# Reading an Interface Residue by Residue: A Nanobody Against a DUF4351 Domain Protein

The target is a DUF4351 domain-containing protein from a Planctomycetaceae bacterium, and the sequence shown may be only one of its domains.

Target sequence: MRESVTYQAILEEGREEGGIRELHRMILRQGRVRFGEADEAVRQQIEAIRDIDRLEDLTERLVIVSSWDELMA

The binder is a nanobody, a single antibody domain that reaches its target mainly through three loops, CDR1, CDR2 and CDR3.

Starting design: QVQLVESGGGLVQAGGSLRLSCAASGITSFIRVVGWYRQAPGKERELVAGIRSSDGSTYYADSVKGRFTISRDNAKNTVYLQMNSLKPEDTAVYYCAALSFFRGPYMYWGQGTQVTVSS

Structure prediction before any mutation:
């Protein structure tokens, strides 16, 4: 399915804002299940990240790492 | 969506081996990580092994390193857990889970397969 350049820009902009929020929530929730509640410093560090590629990498690494410290290293 | 079906569980004597399979169906091209988790009676579910699609990197819990191997067959959309040198403490329900980015991050879970290791 092909999309116009204007349509792609709109989708990416919308995905970026919603995607960032969903990725923050997913990381914090899944990390809580695996490692316990993130402390304030870790939570603020995660919530300051707005690069979707970086956040997706963190979400994937949650299955690979063993602690909040290892995730954020 | 994604459906995951585990198979290969059963009863085995200590020292034996089992191979678990996790067959994925549905919209599978956005799966980025597959993990095997286990939950023994009275314990919390724990991650046992994981494999990342992008670079094939793997994770193993310390309790299974050297005994368990996770692998993937992309053509079959199937992830395997080879479990060797099984111990009674490996007894648990084993769950396959997949992280997919189709419309946002979602973790899909199978129904689980029982592994029982007798001493």
């Amino acid at each position: 399915m092909r999309e116009s350049v204007t349509y792609q820009a709109i989708l990416e902009e919308g995905r970026e804002e919603g995607g960032i929020r969903e990725l923050h929530r997913m990381i914090l929730r899944q990390g809580r299940v695996r490692f316990g509640e993130a402390d304030e410093a870790v939570r603020q560090q995660i919530e300051a990240i707005r690069d979707i590629d970086r956040l997706e990498d963190l979400t994937e690494r949650l299955v690979i790492v063993s602690s909040w410290d290892e995730l954020m290293a | 969506q994604v459906q995951l079906v585990e198979s290969g569980g059963g009863l085995v004597q200590a020292g034996g081996s089992l191979r678990l399979s996790c067959a994925a169906s549905g919209i599978t091209s956005f799966i980025r990580v597959v993990g095997w988790y286990r939950q023994a009676p009275g314990k919390e579910r724990e991650l046992v092994a994981g494999i990342r699609s992008s670079d094939g990197s793997t994770y193993y819990a310390d309790s299974v390193k050297g005994r368990f191997t996770i692998s993937r067959d992309n053509a079959k959309n199937t992830v395997y857990l080879q479990m060797n040198s099984l111990k009674p403490e490996d007894t648990a329900v084993y769950y396959c889970a997949a992280l997919s980015f189709f419309r946002g991050p979602y973790m899909y879970w199978g129904q689980g397969t029982q592994v029982t290791v007798s001493s």

Residues are numbered sequentially along each chain. No binding was measured for this document: every structure, and every effect described, is a computed prediction.

In the starting model, the nanobody sat against two helical stretches of the target, one running through Glu22 to Arg34 and the other through Glu56 to Ile64. From CDR1, binder Arg32 and Val33 packed against target Glu60, and Val33 also reached target Val63. From CDR2, Arg52 formed salt bridges with target Asp57 and Glu60, while Tyr59 lay on target Ile64. From CDR3, Leu99 and Phe101 covered target Thr59 and Glu60, with Leu99 also touching Met26 and Phe101 also touching Leu23 and Glu56. Pro105 rested on target Glu22, Leu23 and Met26. Framework residue Leu47 contacted target Arg34 and Val63.

Each mutant below was built from the best design so far, called the parent.

## 1. T58Y

Under T58Y, the interface with the target was predicted to become stronger, so this mutant became the parent. Position 58 lies in CDR2 at the edge of the interface, where both the old Thr58 and the new Tyr58 made only light contact with target Ile64. The likely benefit was size: Tyr offers a larger, partly hydrophobic surface beside a hydrophobic residue.

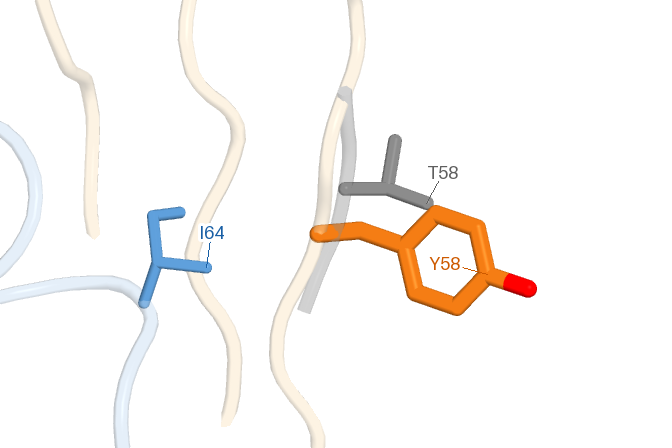
Close-up of T58Y beside target Ile64, with the old side chain in gray, the new one in orange and the target residue in blue. Dashes in these pictures mark polar contacts in a single prediction; some don't hold up in repeat predictions, and the text doesn't count them.

## 2. S57V

Per the model, binding after S57V, relative to the parent, moved far downward, and the parent was kept. Ser57, also in CDR2, had grazed target Ile64. With Val57, the model no longer settled on a dependable placement for the binder, so there were no new contacts to read. Val is bulkier than Ser, and crowding is a possible reason.

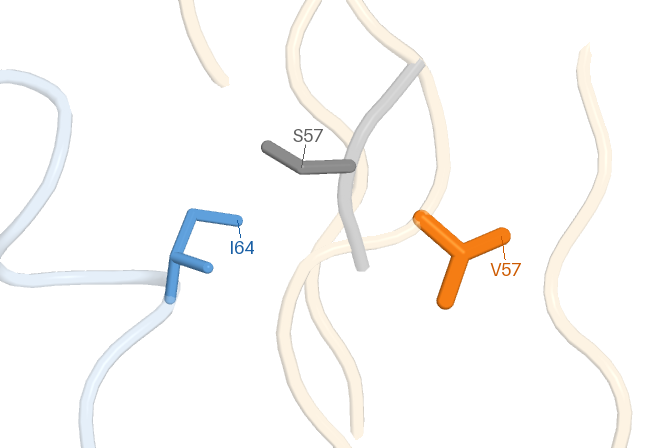
Close-up of S57V near target Ile64, with the mutant laid onto the earlier design's pose.

## 3. V33I

If V33I were tested, it should come out far behind the parent, according to the prediction; the parent stayed in place. Val33 of CDR1 had packed against target Glu60 and Val63. Ile is just as hydrophobic but slightly larger, and the mutant had no reliable predicted pose. The inference is that this spot has little room to spare.

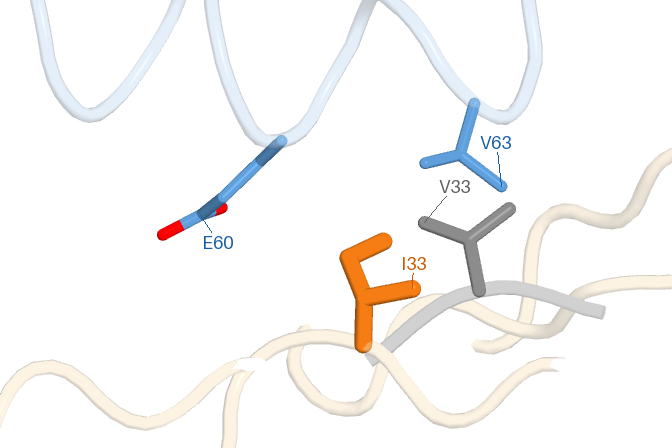
Close-up of V33I with target Glu60 and Val63.

## 4. V33R + L99H + P105I

It was V33R + L99H + P105I that was evaluated, and the result was predicted to be a much looser binder of the target than the parent, which was retained. In the parent, Val33 packed on target Glu60 and Val63, Leu99 on Thr59 and Glu60, and Pro105 on Leu23 and Met26. All three hydrophobic contacts were put at risk together, and the mutant's pose was too uncertain to interpret. The loss cannot be assigned to any one change.

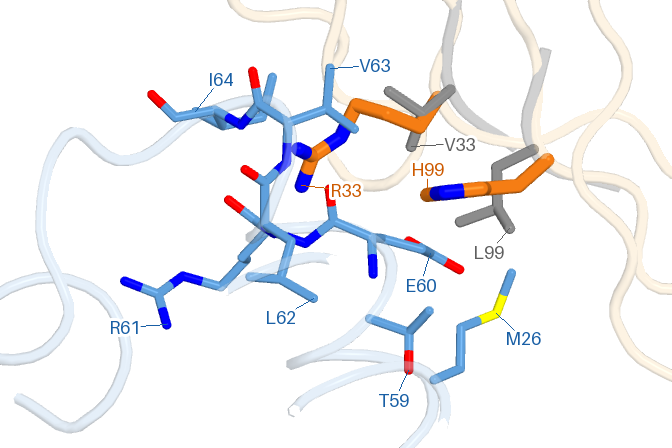
Close-up of V33R and L99H, laid onto the earlier design's pose, near target residues including Thr59, Glu60 and Val63.

## 5. G50L + Y58I + Y59Q

Under G50L + Y58I + Y59Q, the interface with the target was predicted to become weaker, and the parent was unchanged. All three positions are in CDR2. Gly50 had lightly touched target Val63 and Ile64, and Tyr58 had touched Ile64. Tyr59 did more, packing on target Arg34 and Ile64 and hydrogen bonding to Arg34. The mutant gave no trustworthy contacts. Replacing aromatic Tyr59 with polar Gln may have cost hydrophobic cover, but the trio does not isolate that effect.

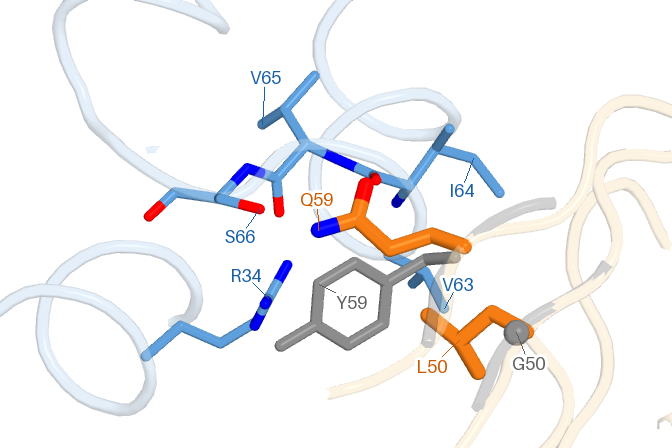
Close-up of Y59Q and G50L, laid onto the earlier design's pose, near target Arg34, Val63, Ile64, Val65 and Ser66.

## 6. V33I + R52Q + S57Y

Per the model, binding after V33I + R52Q + S57Y, relative to the parent, moved far downward, so the parent was kept. Val33 had packed on target Glu60 and Val63, and Ser57 had brushed Ile64. Arg52 of CDR2 had formed salt bridges with target Asp57 and Glu60 while also packing on Glu60 and Ile64. Gln carries no charge, so it could not replace those salt bridges. That probably contributed, though the other two changes were made alongside it and no clear pose emerged.

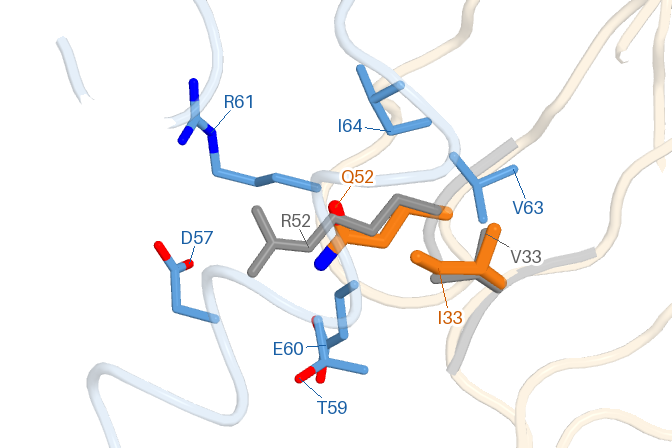
Close-up of R52Q and V33I, laid onto the earlier design's pose, near target Asp57, Glu60 and Val63.

## 7. S53L

If S53L were tested, it should come out ahead of the parent, by the model's estimate, and it became the new parent. Position 53 lies in CDR2, but neither Ser53 nor Leu53 kept a steady contact with the target. The contacts therefore do not explain the gain.

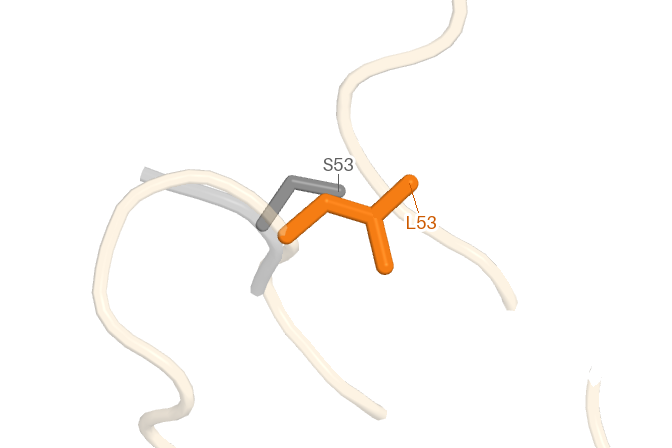
Close-up of S53L, with no target residue close enough to be drawn.

## 8. I51L + S54G + F101Q

It was I51L + S54G + F101Q that was evaluated, and the result was predicted to be a tighter binder of the target than the parent, whose place it took. In CDR2, Leu51 kept the light touch on target Ile64 that Ile51 had made, while Gly54 gave up a faint contact with Glu60. In CDR3, Phe101 had packed on target Glu56, Thr59 and Glu60. Gln101 packed on Glu56 and hydrogen bonded to that residue's backbone, as well as to Thr59 and Glu60. New polar contacts thus replaced aromatic packing, but the gain belongs to the trio.

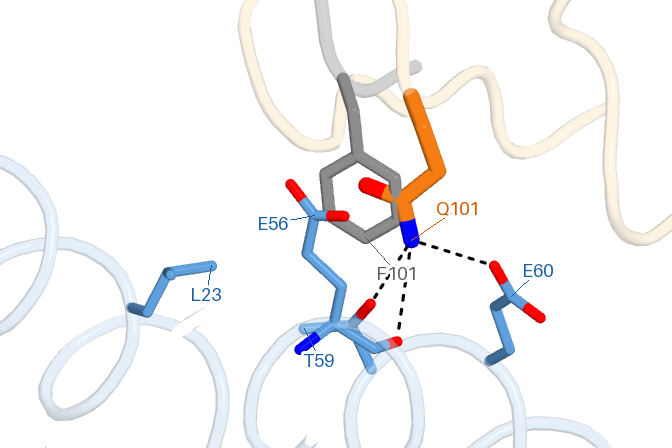
Close-up of F101Q with target Leu23, Glu56, Thr59 and Glu60.

## 9. L99H

Under L99H, the interface with the target was predicted to become much weaker, and the parent remained. Leu99 of CDR3 had packed on target Thr59 and Glu60. His99 still packed on Thr59 and gained a hydrogen bond to it, but no longer packed on Glu60. The more polar side chain apparently did not make up for the lost hydrophobic cover.

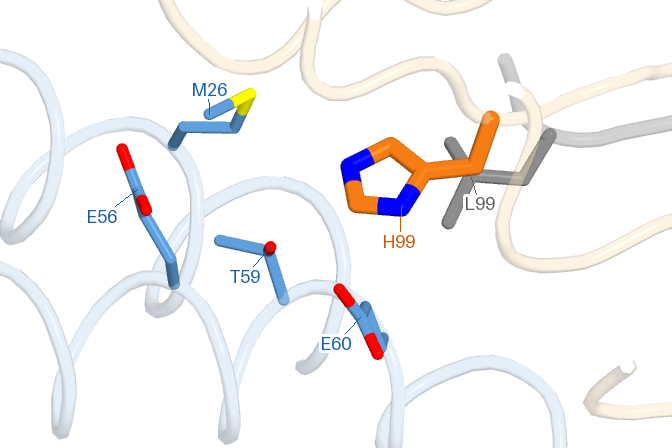
Close-up of L99H with target Met26, Glu56, Thr59 and Glu60.

## 10. Y58I

Per the model, binding after Y58I, relative to the parent, moved neither up nor down, and the parent was not replaced. Ile58 touched target Ile64 as lightly as Tyr58 had. Nearby, Ser57 now packed on Ile64 and Tyr59 hydrogen bonded to target Arg34. Since Ile matched Tyr here, a sizeable hydrophobic surface seems to matter more than an aromatic ring.

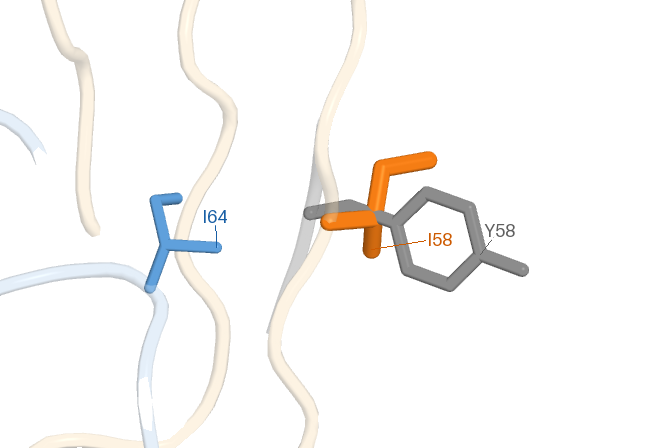
Close-up of Y58I beside target Ile64.

## 11. Y58T + Q101F + P105L

If Y58T + Q101F + P105L were tested, it should come out far behind the parent, the model predicted, and the parent was kept. Thr58 still grazed target Ile64. Phe101 packed on Glu56, Thr59 and Glu60, without Gln101's hydrogen bonds. Pro105 had packed on target Leu23, Met26 and Thr59; Leu105 kept the last two but exchanged Leu23 for Tyr7. A new salt bridge between binder Arg32 and target Glu60 did not rescue the mutant. The three changes cannot be separated here.

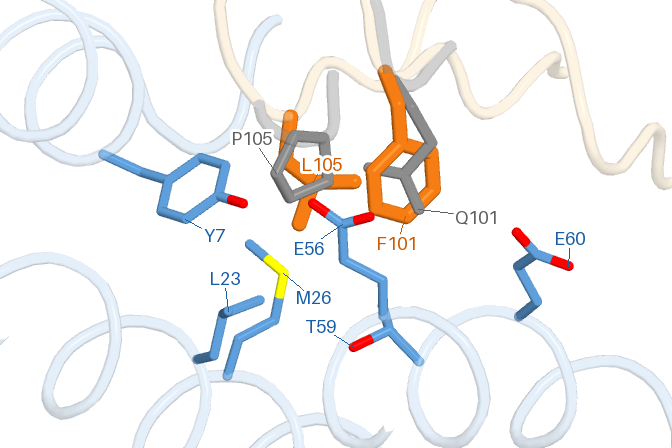
Close-up of P105L and Q101F with target residues including Tyr7, Leu23, Met26 and Thr59, the old binder laid onto the new pose.

## 12. P105L

It was P105L alone that was evaluated, and the result was predicted to be a much looser binder of the target than the parent, which stayed. Leu105 packed on target Met26, Glu56 and Thr59, but lost Leu23. Neighbouring Gln101 also lost its hydrogen bonds to the Glu56 backbone, Thr59 and Glu60, gaining only one to Glu56 elsewhere. Leu is hydrophobic too, so greasiness alone was not enough; the lost Leu23 contact is a plausible part of the cost.

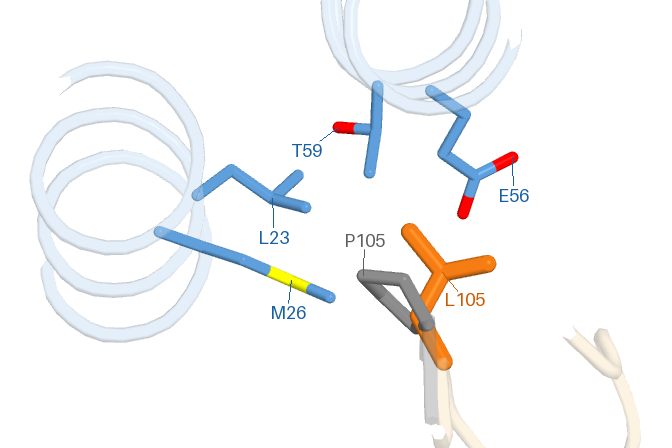
Close-up of P105L with target Leu23, Met26, Glu56 and Thr59.

## 13. L99P

Under L99P, the interface with the target was predicted to become much weaker, and the parent was retained. Pro99 packed on target Thr59 but, like His99 before it, not on Glu60. Gln101 lost hydrogen bonds to the Glu56 backbone and to Glu60, and Pro105 lost Leu23. Arg32 gained a salt bridge with Glu60. Pro is smaller than Leu, which may explain the reduced cover at position 99.

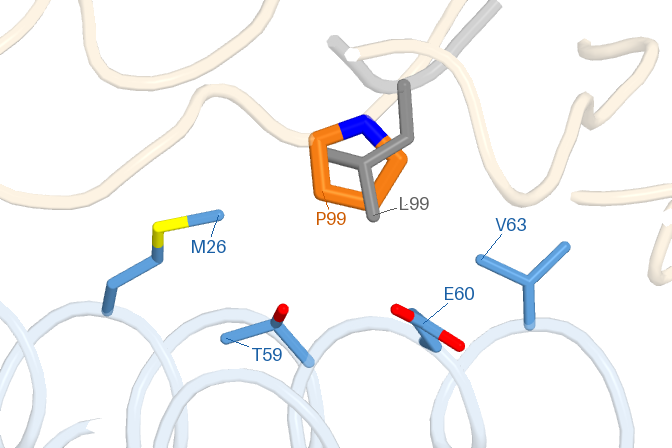
Close-up of L99P with target Met26, Thr59, Glu60 and Val63.

## 14. S57I

Per the model, binding after S57I, relative to the parent, moved far downward, leaving the parent in place. Ile57 packed on target Ile64 more fully than Ser57 had, so the contacts do not account for the loss. As with Val57, extra bulk may have been poorly tolerated.

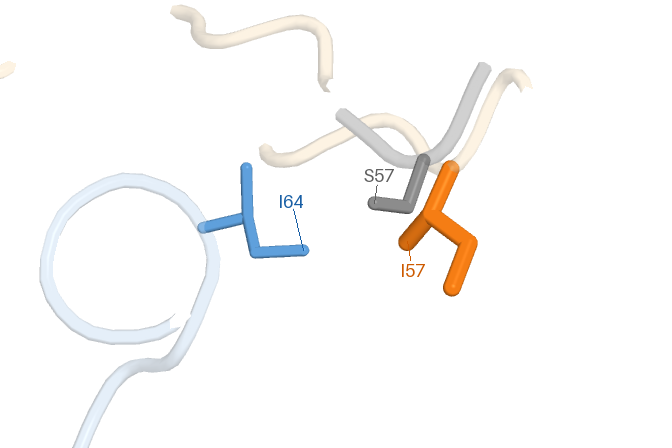
Close-up of S57I beside target Ile64.

## 15. V33T + L51I + Q101F

If V33T + L51I + Q101F were tested, it should come out ahead of the parent, on the model's reckoning, and it became the new parent. Thr33 kept the packing on target Glu60 and Val63; Thr is close to Val in size. Ile51 lightly touched Val63 and Ile64. Phe101 again packed on Glu56, Thr59 and Glu60, giving up Gln101's hydrogen bonds. Elsewhere, Arg32 gained a salt bridge with target Glu60, Met107 packed on Gln30, and Pro105 exchanged Thr59 for Glu22. The gain belongs to the combination.

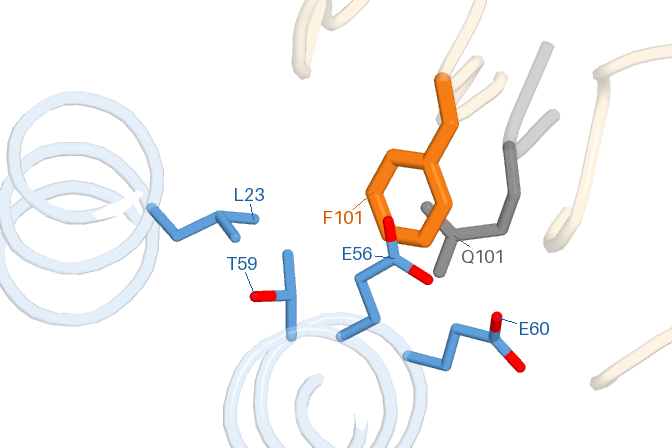
Close-up of Q101F with target Leu23, Glu56, Thr59 and Glu60.

## 16. R52N

It was R52N that was evaluated, and the result was predicted to be a much looser binder of the target than the parent, which was kept. Arg52 had formed salt bridges with target Asp57 and Glu60 and packed on Glu60 and Ile64. Asn is shorter and uncharged, so it could not form those salt bridges, and no dependable pose was found.

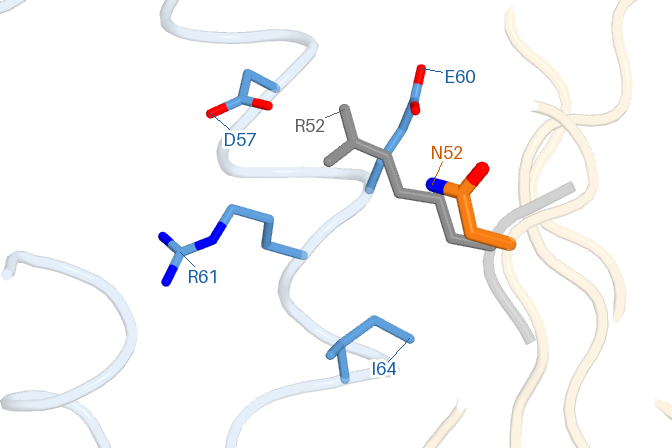
Close-up of R52N, laid onto the earlier design's pose, with target Asp57, Glu60, Arg61 and Ile64.

## 17. T33I + Y59K + F101M

Under T33I + Y59K + F101M, the interface with the target was predicted to become much weaker, and the parent stood. Thr33 had packed on target Glu60 and Val63, Tyr59 on Ile64, and Phe101 on Glu56, Thr59 and Glu60. The mutant's placement was unclear. Ile33 had also fared badly alone, but the shares of Lys59 and Met101 remain unknown.

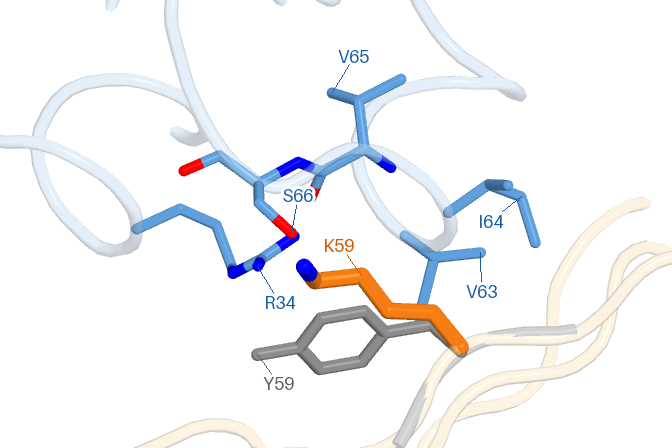
Close-up of Y59K, laid onto the earlier design's pose, near target Arg34, Val63, Ile64, Val65 and Ser66.

## The best design

The best design was the mutant from section 15. It differed from the start by V33T, S53L, S54G and T58Y, since positions 51 and 101 had returned to their original residues. It was predicted to bind far better than the start, with a confidently modelled interface.

Best design: QVQLVESGGGLVQAGGSLRLSCAASGITSFIRTVGWYRQAPGKERELVAGIRLGDGSYYYADSVKGRFTISRDNAKNTVYLQMNSLKPEDTAVYYCAALSFFRGPYMYWGQGTQVTVSS

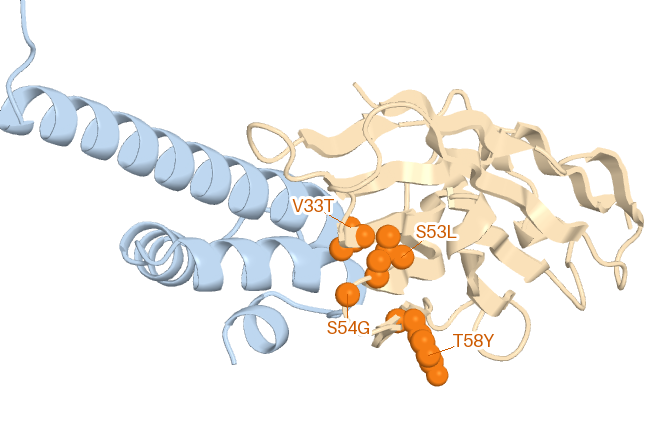
The whole complex, with the target in pale blue, the binder in pale orange and the side chains that differ from the start as orange spheres.

## What this target wants from a binder

The predictions favor a positive charge at binder position 52, facing target Asp57 and Glu60. Arg served there, while uncharged Asn failed alone and Gln failed in company.

Position 99 favors Leu, which covers target Thr59 and Glu60; His and Pro each cost much of the predicted binding. Position 105 favors Pro against target Leu23 and Met26, and Leu was a poor substitute.

Position 33 favors a compact side chain against target Glu60 and Val63. Val and Thr both appeared in improving designs, whereas Ile was predicted to be harmful. Position 57 favors small Ser: Val and Ile each did badly alone, and Tyr did badly within a trio.

Position 58 favors a larger hydrophobic surface near target Ile64, with Tyr and Ile about equal. Position 101 is more open, since Phe and Gln both occurred in improving combinations, though neither was isolated. Tyr59 is worth keeping as a precaution, because it was replaced only alongside other changes. Leu53 helped for reasons the contacts do not show.

The predictions advise against removing the charge at 52, adding bulk at 33 or 57, and judging a change by contact alone: Ile57 gained packing and still lost ground.